# Designing a nanobody against Pseudomonas folylpolyglutamate synthase/dihydrofolate synthase

The target is Pseudomonas folylpolyglutamate synthase/dihydrofolate synthase, possibly a single domain of it: MRWHGKQLNLLLDVGHNPHAAHFLQRRLARRPVSGKRFAVFGLLNDKDLDGVVAHLAPVIADWAVAPLSTSRSRPAEDLHSALQNLGARVTSYQSVAQALDAQCAHATPDDEILLFGSFYCVAEALEWLARHTDEEAANGFAG

The starting nanobody, numbered sequentially along the chain like the target, is: EVQLVESGGGVVQPGGSLRLSCVASRISFDFFQMAWYRQTPGNQRDWLATIMSNGTALYADSVKGRFTVSRDNAKNTVYLQMNSLRPEDTALYYCRDEIRGYWGQGTLVTVSS

Predicted complex (target, then binder):
Amino acid sequence: MRWHGKQLNLLLDVGHNPHAAHFLQRRLARRPVSGKRFAVFGLLNDKDLDGVVAHLAPVIADWAVAPLSTSRSRPAEDLHSALQNLGARVTSYQSVAQALDAQCAHATPDDEILLFGSFYCVAEALEWLARHTDEEAANGFAG
Amino acid sequence: EVQLVESGGGVVQPGGSLRLSCVASRISFDFFQMAWYRQTPGNQRDWLATIMSNGTALYADSVKGRFTVSRDNAKNTVYLQMNSLRPEDTALYYCRDEIRGYWGQGTLVTVSS
Repeated sequence: MRWHGKQLNLLLDVGHNPHAAHFLQRRLARRPVSGKRFAVFGLLNDKDLDGVVAHLAPVIADWAVAPLSTSRSRPAEDLHSALQNLGARVTSYQSVAQALDAQCAHATPDDEILLFGSFYCVAEALEWLARHTDEEAANGFAG
Repeated sequence: EVQLVESGGGVVQPGGSLRLSCVASRISFDFFQMAWYRQTPGNQRDWLATIMSNGTALYADSVKGRFTVSRDNAKNTVYLQMNSLRPEDTALYYCRDEIRGYWGQGTLVTVSS
């Protein structure tokens, strides 16, 4: 995707439990990137937060966490605390869209942004992508 | 430029021990996550262990209890202590700076009688 003239790599995954996080971690380790991996993360309140983050934190450089646009969302404060307790770099945002903007702002084309944790998280990312594509077209973006 | 150089690989008998080192050049003292991976020919790389910014060590199930990751920040060095080695531990071992995305060149470990 392009973001303000920068070519960026975004990976969307609906994984939300420790088994899915484990398989994702192994897939990421098998497909190396030359730069870093950043995460955008939101989770429903009934999921095993500690199990999910324990599998992925070892392979993620920086986390951007946000509440999901649903009453079932786990609070961003819980996401932040779990990651901070593991020693991960983490910042909280008020929305998935704000978390995506933040990670895109400091990522380079050698980096990969992983967005995961729920179908709701992916749906918000797809809506964000649609709005961003419209902005790029309005600014004469060619990609 | 950042370079990661692994050393300490070699040939060892089953049940033996080795200590791998990964020395970093030009990494500042704010590197937080360093990891060890291994790879056999024709197979995908496997994550083994990571040492987190707060010193928390995380391990793959296949090596828990046998391998220990540690760090000496004054020497810009990460270690992998490997005990109770088995023939299936034979592999090329890599360290990685998970924060900056850099890989070392690898050091070969052969476990054979």

All structures and outcomes here are a prediction model's reading of the interface, not laboratory measurements.

## 1. Candidate Q33I

The edit Q33I, in the binder's CDR1, is predicted to diminish binding sharply. In the parent sequence, Q33 hydrogen-bonds to the backbone of target A57 and I60. With isoleucine there, the model cannot place the binder reliably. A hydrocarbon side chain cannot make such bonds, so the glutamine probably serves as an anchor. Q33 stays.

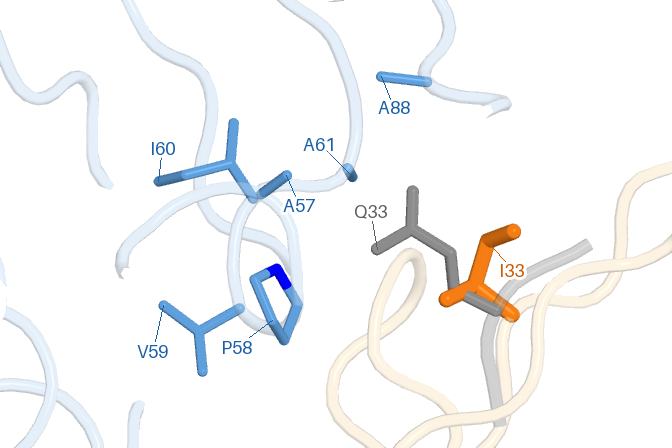
Q33I laid onto the parent's pose near target A57, P58, I60 and A61, with the old side chain gray, the new one orange and target residues blue. Each close-up shows one of several predicted models, with close polar atoms joined by dashes; only those that persist from model to model count as bonds in the text.

## 2. Candidate T50W

With T50W in CDR2, the nanobody is far less likely to bind, by the model. The small threonine rests against target P58, whereas the tryptophan candidate has no dependable pose. The large indole ring may simply not fit beside the proline, and the edit is dropped.

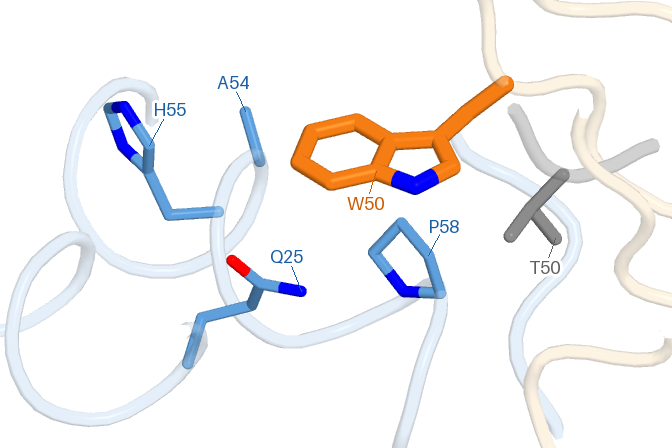
T50W with target Q25, A54, H55 and P58.

## 3. Candidate N54D

N54D, also in CDR2, is predicted to diminish binding greatly. Binder N54 hydrogen-bonds to the backbone of target N85, near the end of a helix, and lies against G87. Aspartate has almost the same shape, yet no trustworthy pose emerges. It trades the amide's hydrogen-bond donor for a negative charge, plausibly a poor match for the backbone carbonyls exposed where a helix ends. The parent sequence is unchanged.

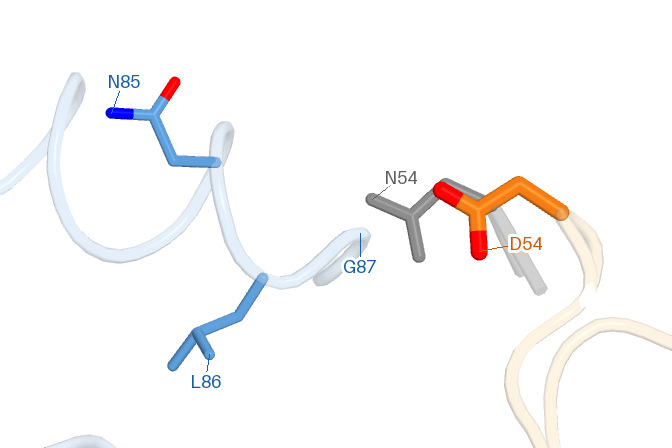
N54D laid onto the parent's pose beside target N85, L86 and G87.

## 4. Candidate N54Y + L58M

Together, the CDR2 edits N54Y + L58M make the nanobody much less likely to bind, by the model. They replace both the amide that bonds to target N85 and the leucine that sits against target P58, and the binder's placement becomes uncertain. Either edit could be responsible, and neither is kept.

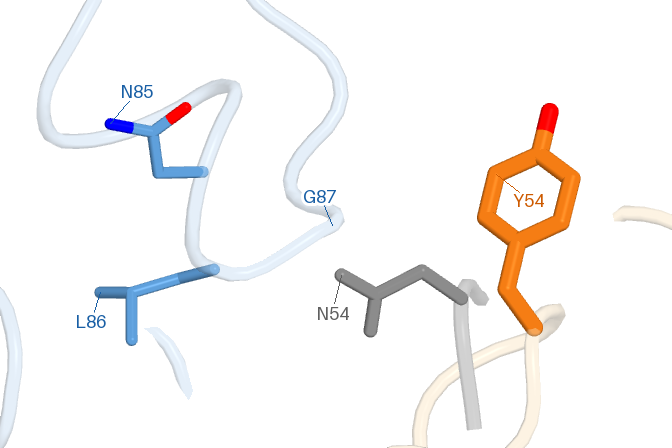
N54Y laid onto the parent's pose beside target N85, L86 and G87.

## 5. Candidate I99N

The CDR3 edit I99N is predicted to boost binding. Isoleucine makes only nonpolar contact with target A61, while asparagine hydrogen-bonds to that residue's backbone. Elsewhere, binder R96 loses its bond to the backbone of target V33, and binder W103 loses contact with target P32. The new bond appears to outweigh those losses, suggesting that this loop suits a polar partner. The candidate becomes the parent sequence.

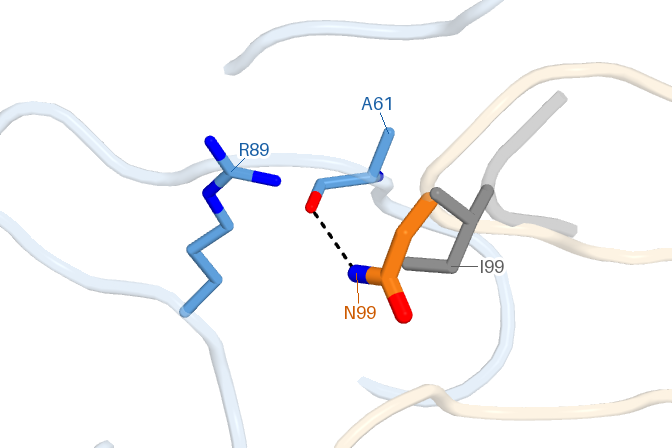
I99N with target A61 and R89.

## 6. Candidate T50Y

A large predicted drop in binding follows T50Y. In the current parent sequence, binder T50 both touches target P58 and hydrogen-bonds to its backbone. Tyrosine, like tryptophan, leaves the model without a settled pose. It retains a hydroxyl, but at the far end of a ring, which probably demands too much room. Threonine remains.

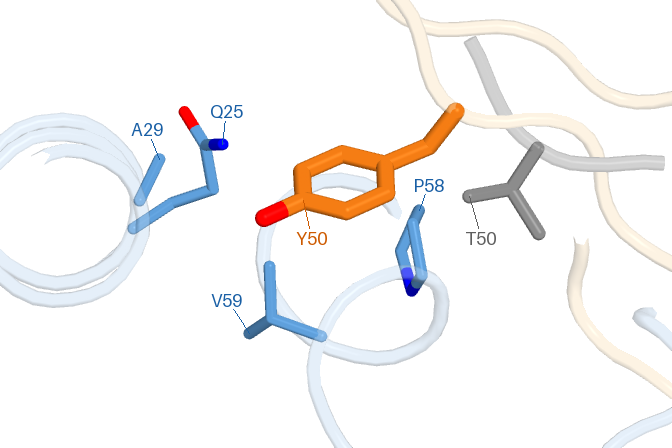
T50Y with target Q25, A29, P58 and V59.

## 7. Candidate S53F

By the model, S53F in CDR2 leaves the nanobody far less likely to bind. Serine hydrogen-bonds to the backbone of target G87, and phenylalanine merely leans against that glycine. A rigid, hydrophobic ring may be poorly suited to this stretch of loop, although the contacts alone do not establish why. The edit is discarded.

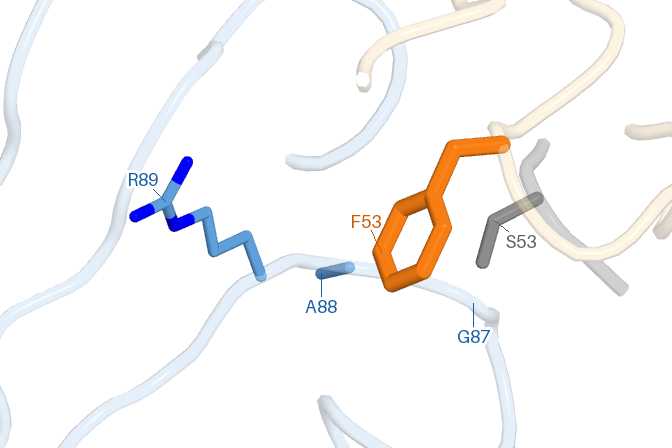
S53F with target G87, A88 and R89.

## 8. Candidate S53R

S53R is predicted to boost binding. Arginine also gives up the bond to target G87 and only grazes G87 and A88, so losing that bond cannot by itself explain the phenylalanine result. Meanwhile, binder R96 regains its bond to the backbone of target V33, and binder W103 again meets target P32. The benefit may come from those distant contacts, though how arginine restores them is unclear. R53 joins N99 in the parent sequence.

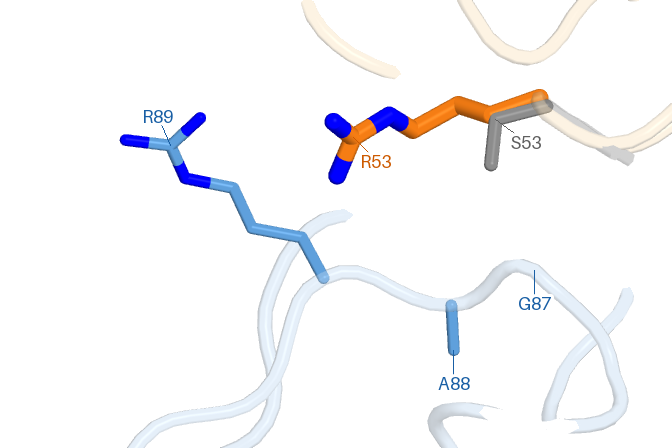
S53R with target G87, A88 and R89.

## 9. Candidate G101D

With G101D in CDR3, predicted binding diminishes steeply. The glycine lightly brushes target S34, G35 and K36, and the aspartate candidate cannot be positioned with confidence. Although a nearby lysine might seem to invite a negative charge, the binder may need glycine's small size or backbone flexibility here. G101 is retained.

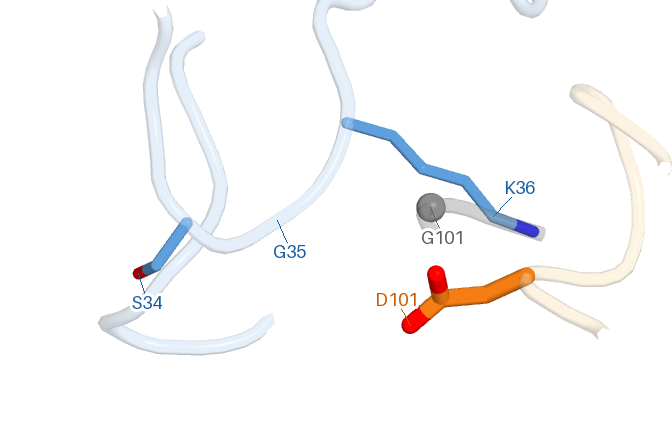
G101D with target S34, G35 and K36.

## 10. Candidate N54E

The N54E candidate is much less likely to bind, by the model. Glutamate preserves the contact with target G87 but loses the hydrogen bond to the backbone of N85. Like aspartate, it has no side-chain donor, which supports the idea that the binder depends on the bond asparagine makes. The parent sequence keeps N54.

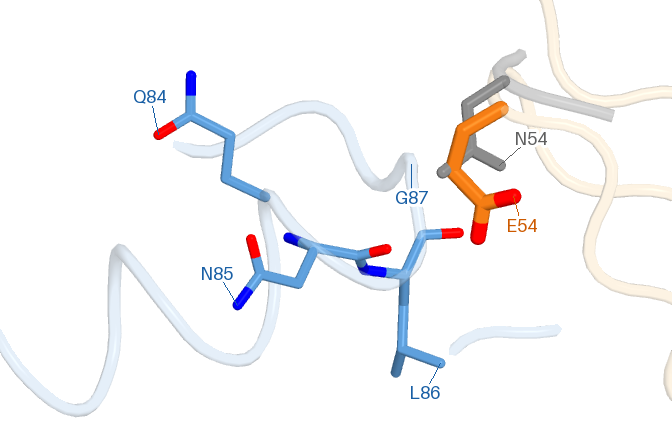
N54E with target Q84, N85, L86 and G87.

## 11. Candidate M52F + T56N

The CDR2 pair M52F + T56N is predicted to boost binding. Phenylalanine keeps methionine's contacts with target A57, L86, G87 and A88 and extends them to P58. Where threonine scarcely reaches target L86, asparagine hydrogen-bonds to the backbone of N85 and L86.

The interface also spreads: binder Y37 meets target A29, binder L58 meets target A54, and binder E98 meets target V59, although binder R96 loses its bond to target V33. A ring covering a nonpolar patch and an amide pairing with exposed backbone are both plausible gains, but their contributions cannot be separated. Both edits enter the parent sequence.

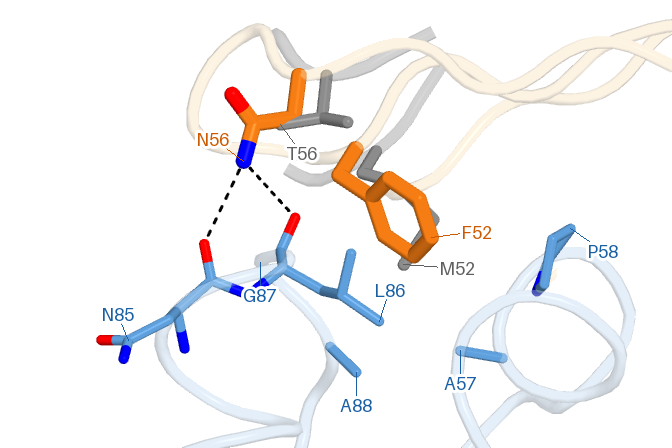
M52F + T56N with target A57, P58, N85, L86, G87 and A88.

## 12. Candidate N56K + E98N

Combining N56K in CDR2 with E98N in CDR3 is predicted to diminish binding severely. Lysine lies against target L86 without asparagine's backbone bonds to N85 and L86. At binder position 98, contact with target V59 gives way to a bond to the backbone of I60. Binder Q33 also loses a bond to the backbone of target P58, and binder N99 loses contact with target R89. The new bond evidently does not compensate, but neither edit can be blamed alone. Both are dropped.

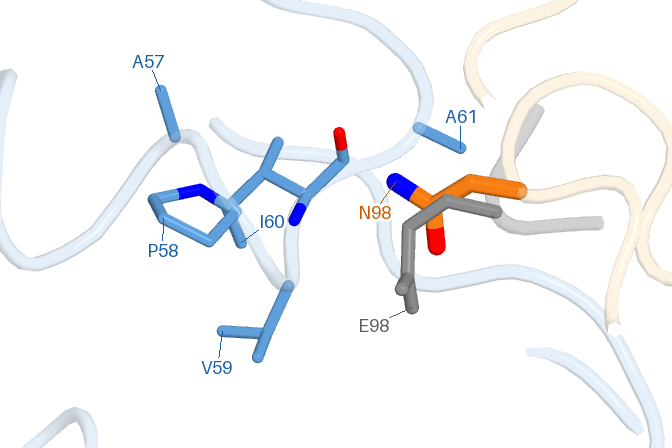
E98N with target A57, P58, V59, I60 and A61.

## 13. Candidate R100W

By the model, the nanobody is far less likely to bind with R100W in CDR3. Both arginine and tryptophan make only glancing contact with target K36. The losses lie elsewhere, between binder F52 and target P58, binder N54 and target G87, and binder N99 and target R89. The edit may alter how the binder sits, but the local contacts do not explain the result. R100 stays.

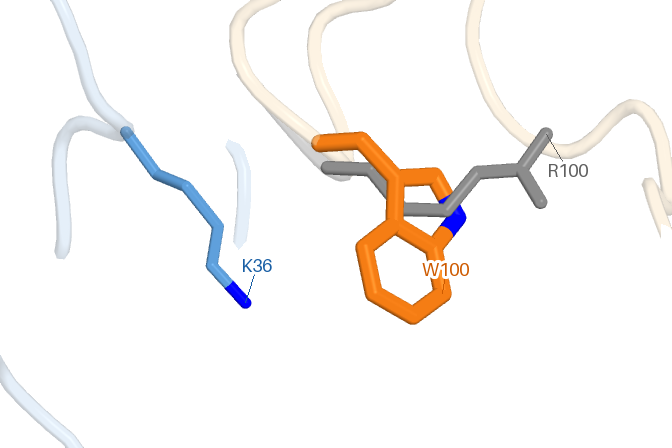
R100W with target K36.

## 14. Candidate N99I

The reversion N99I is predicted to diminish binding. Isoleucine still touches target A61 and R89 but cannot hydrogen-bond to the A61 backbone. Binder N54 loses contact with target G87, and binder R53 moves away from the like-charged target R89, with no net benefit. Asparagine is now favored in two sequence backgrounds, strengthening the inference that its bond matters. It remains in the parent sequence.

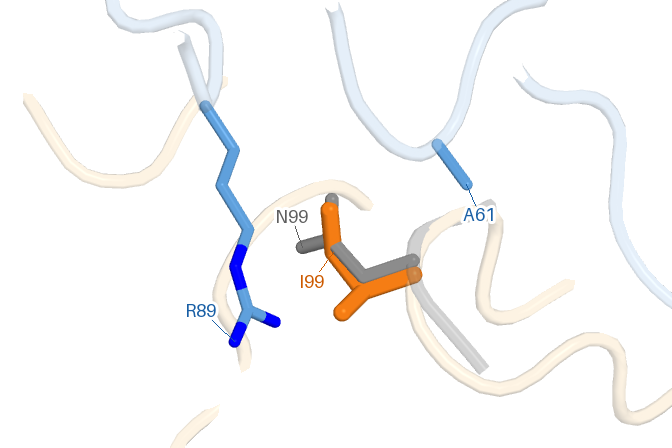
N99I with target A61 and R89.

## 15. Candidate F32L + R100I

F32L in CDR1 and R100I in CDR3 together make the candidate less likely to bind, by the model. Binder F32 just reaches target R89, while leucine makes no consistent target contact. I100, like arginine, only skims target K36. Binder N54 loses contact with target G87, and binder W103 loses a bond to the backbone of target V33. The edited positions may support neighboring residues indirectly, but their effects are not isolated. Neither edit is adopted.

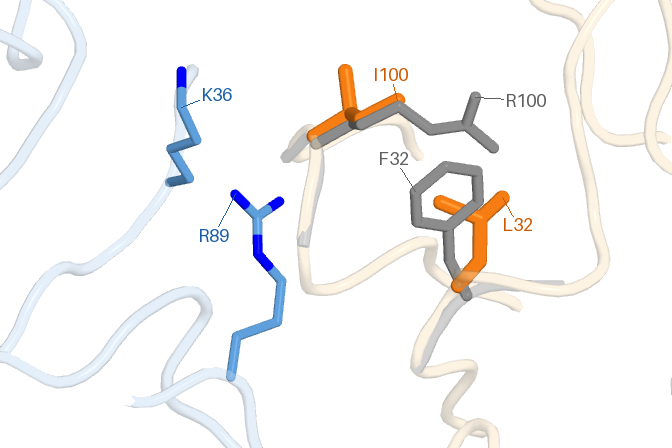
F32L + R100I with target K36 and R89.

## 16. Candidate T50L + L58F

For T50L + L58F, binding is predicted to diminish greatly. In the parent sequence, binder T50 and L58 both touch target P58, with T50 bonding to its backbone and L58 also reaching target A54. The candidate has no reliable pose. Enlarging both side chains and removing the hydroxyl may spoil a close fit, though either edit might suffice. The pair is set aside.

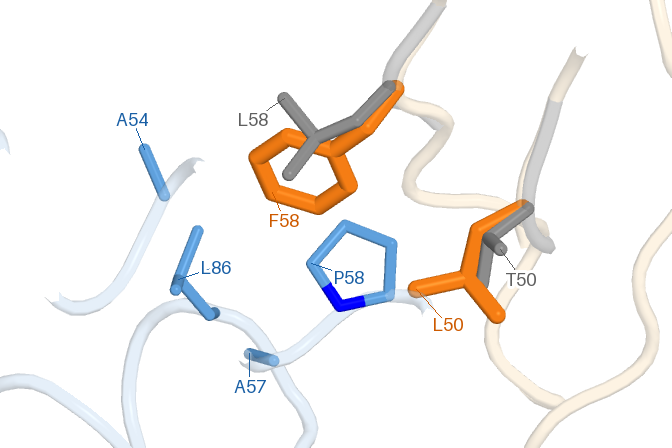
T50L + L58F laid onto the parent's pose near target A54, A57, P58 and L86.

## 17. Candidate N54S

N54S makes the nanobody much less likely to bind, by the model. Serine hydrogen-bonds to the backbone of target L86 instead of N85, and the pose shifts. Binder Y37, F52 and E98 lose their contacts with target A29, P58 and V59, respectively. A donor alone seems insufficient, and asparagine's reach and geometry probably matter too. The parent sequence stands.

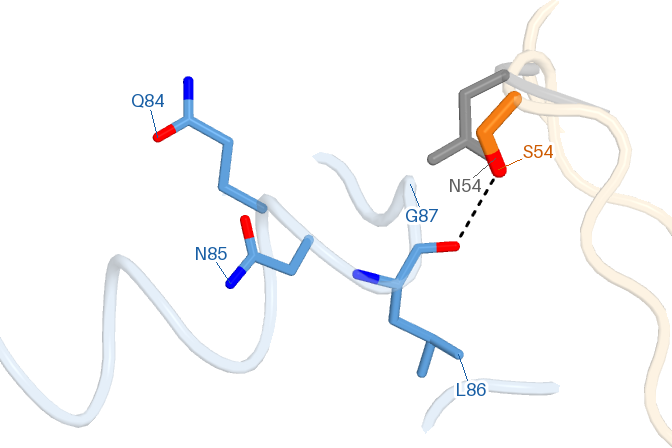
N54S with target Q84, N85, L86 and G87.

## What this target wants from a binder

The best design, from candidate 11, carries M52F + S53R + T56N + I99N: EVQLVESGGGVVQPGGSLRLSCVASRISFDFFQMAWYRQTPGNQRDWLATIFRNGNALYADSVKGRFTVSRDNAKNTVYLQMNSLRPEDTALYYCRDENRGYWGQGTLVTVSS

It has a confidently modeled interface and is far more likely to bind than the starting nanobody, by the model.

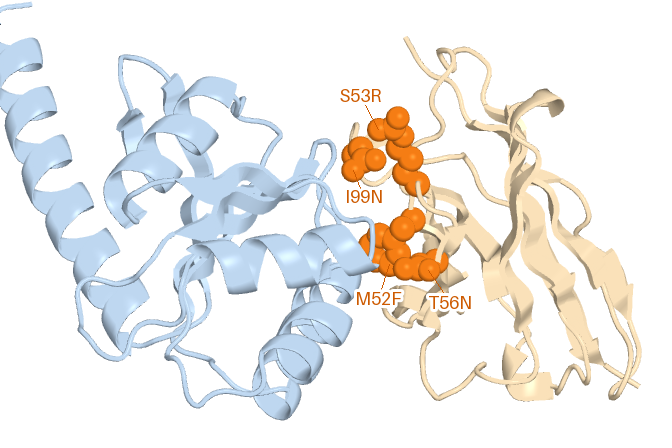
The whole final complex, with the target pale blue, the binder pale orange and side chains that differ from the start as orange spheres.

Above all, the predictions favor neutral polar side chains that pair with the target's backbone. Binder Q33 bonds to target A57, P58 and I60, binder N54 to target N85, binder N56 to target N85 and L86, and binder N99 to target A61. The evidence is most direct for Q33, N54 and N99, since N56 changes only alongside other edits.

Around target P58, they favor a close fit among the binder's small T50, aromatic F52 and aliphatic L58, with F52 also covering target A57 and L86 to A88. Binder framework residues Y37, Q44, R45, W47 and W103 add contacts along the target from Q25 to V33, although no candidate tests them. At binder position 53, arginine is preferred to serine or phenylalanine despite lying near target R89, for reasons the contacts leave open.

On the binder, the predictions argue against large rings at positions 50, 53 and 100, isoleucine at 33 or 99, aspartate at 101, and replacing N54 with an acidic or shorter side chain. They also favor leaving R100 and G101 in place, even though both have only faint contact with the target.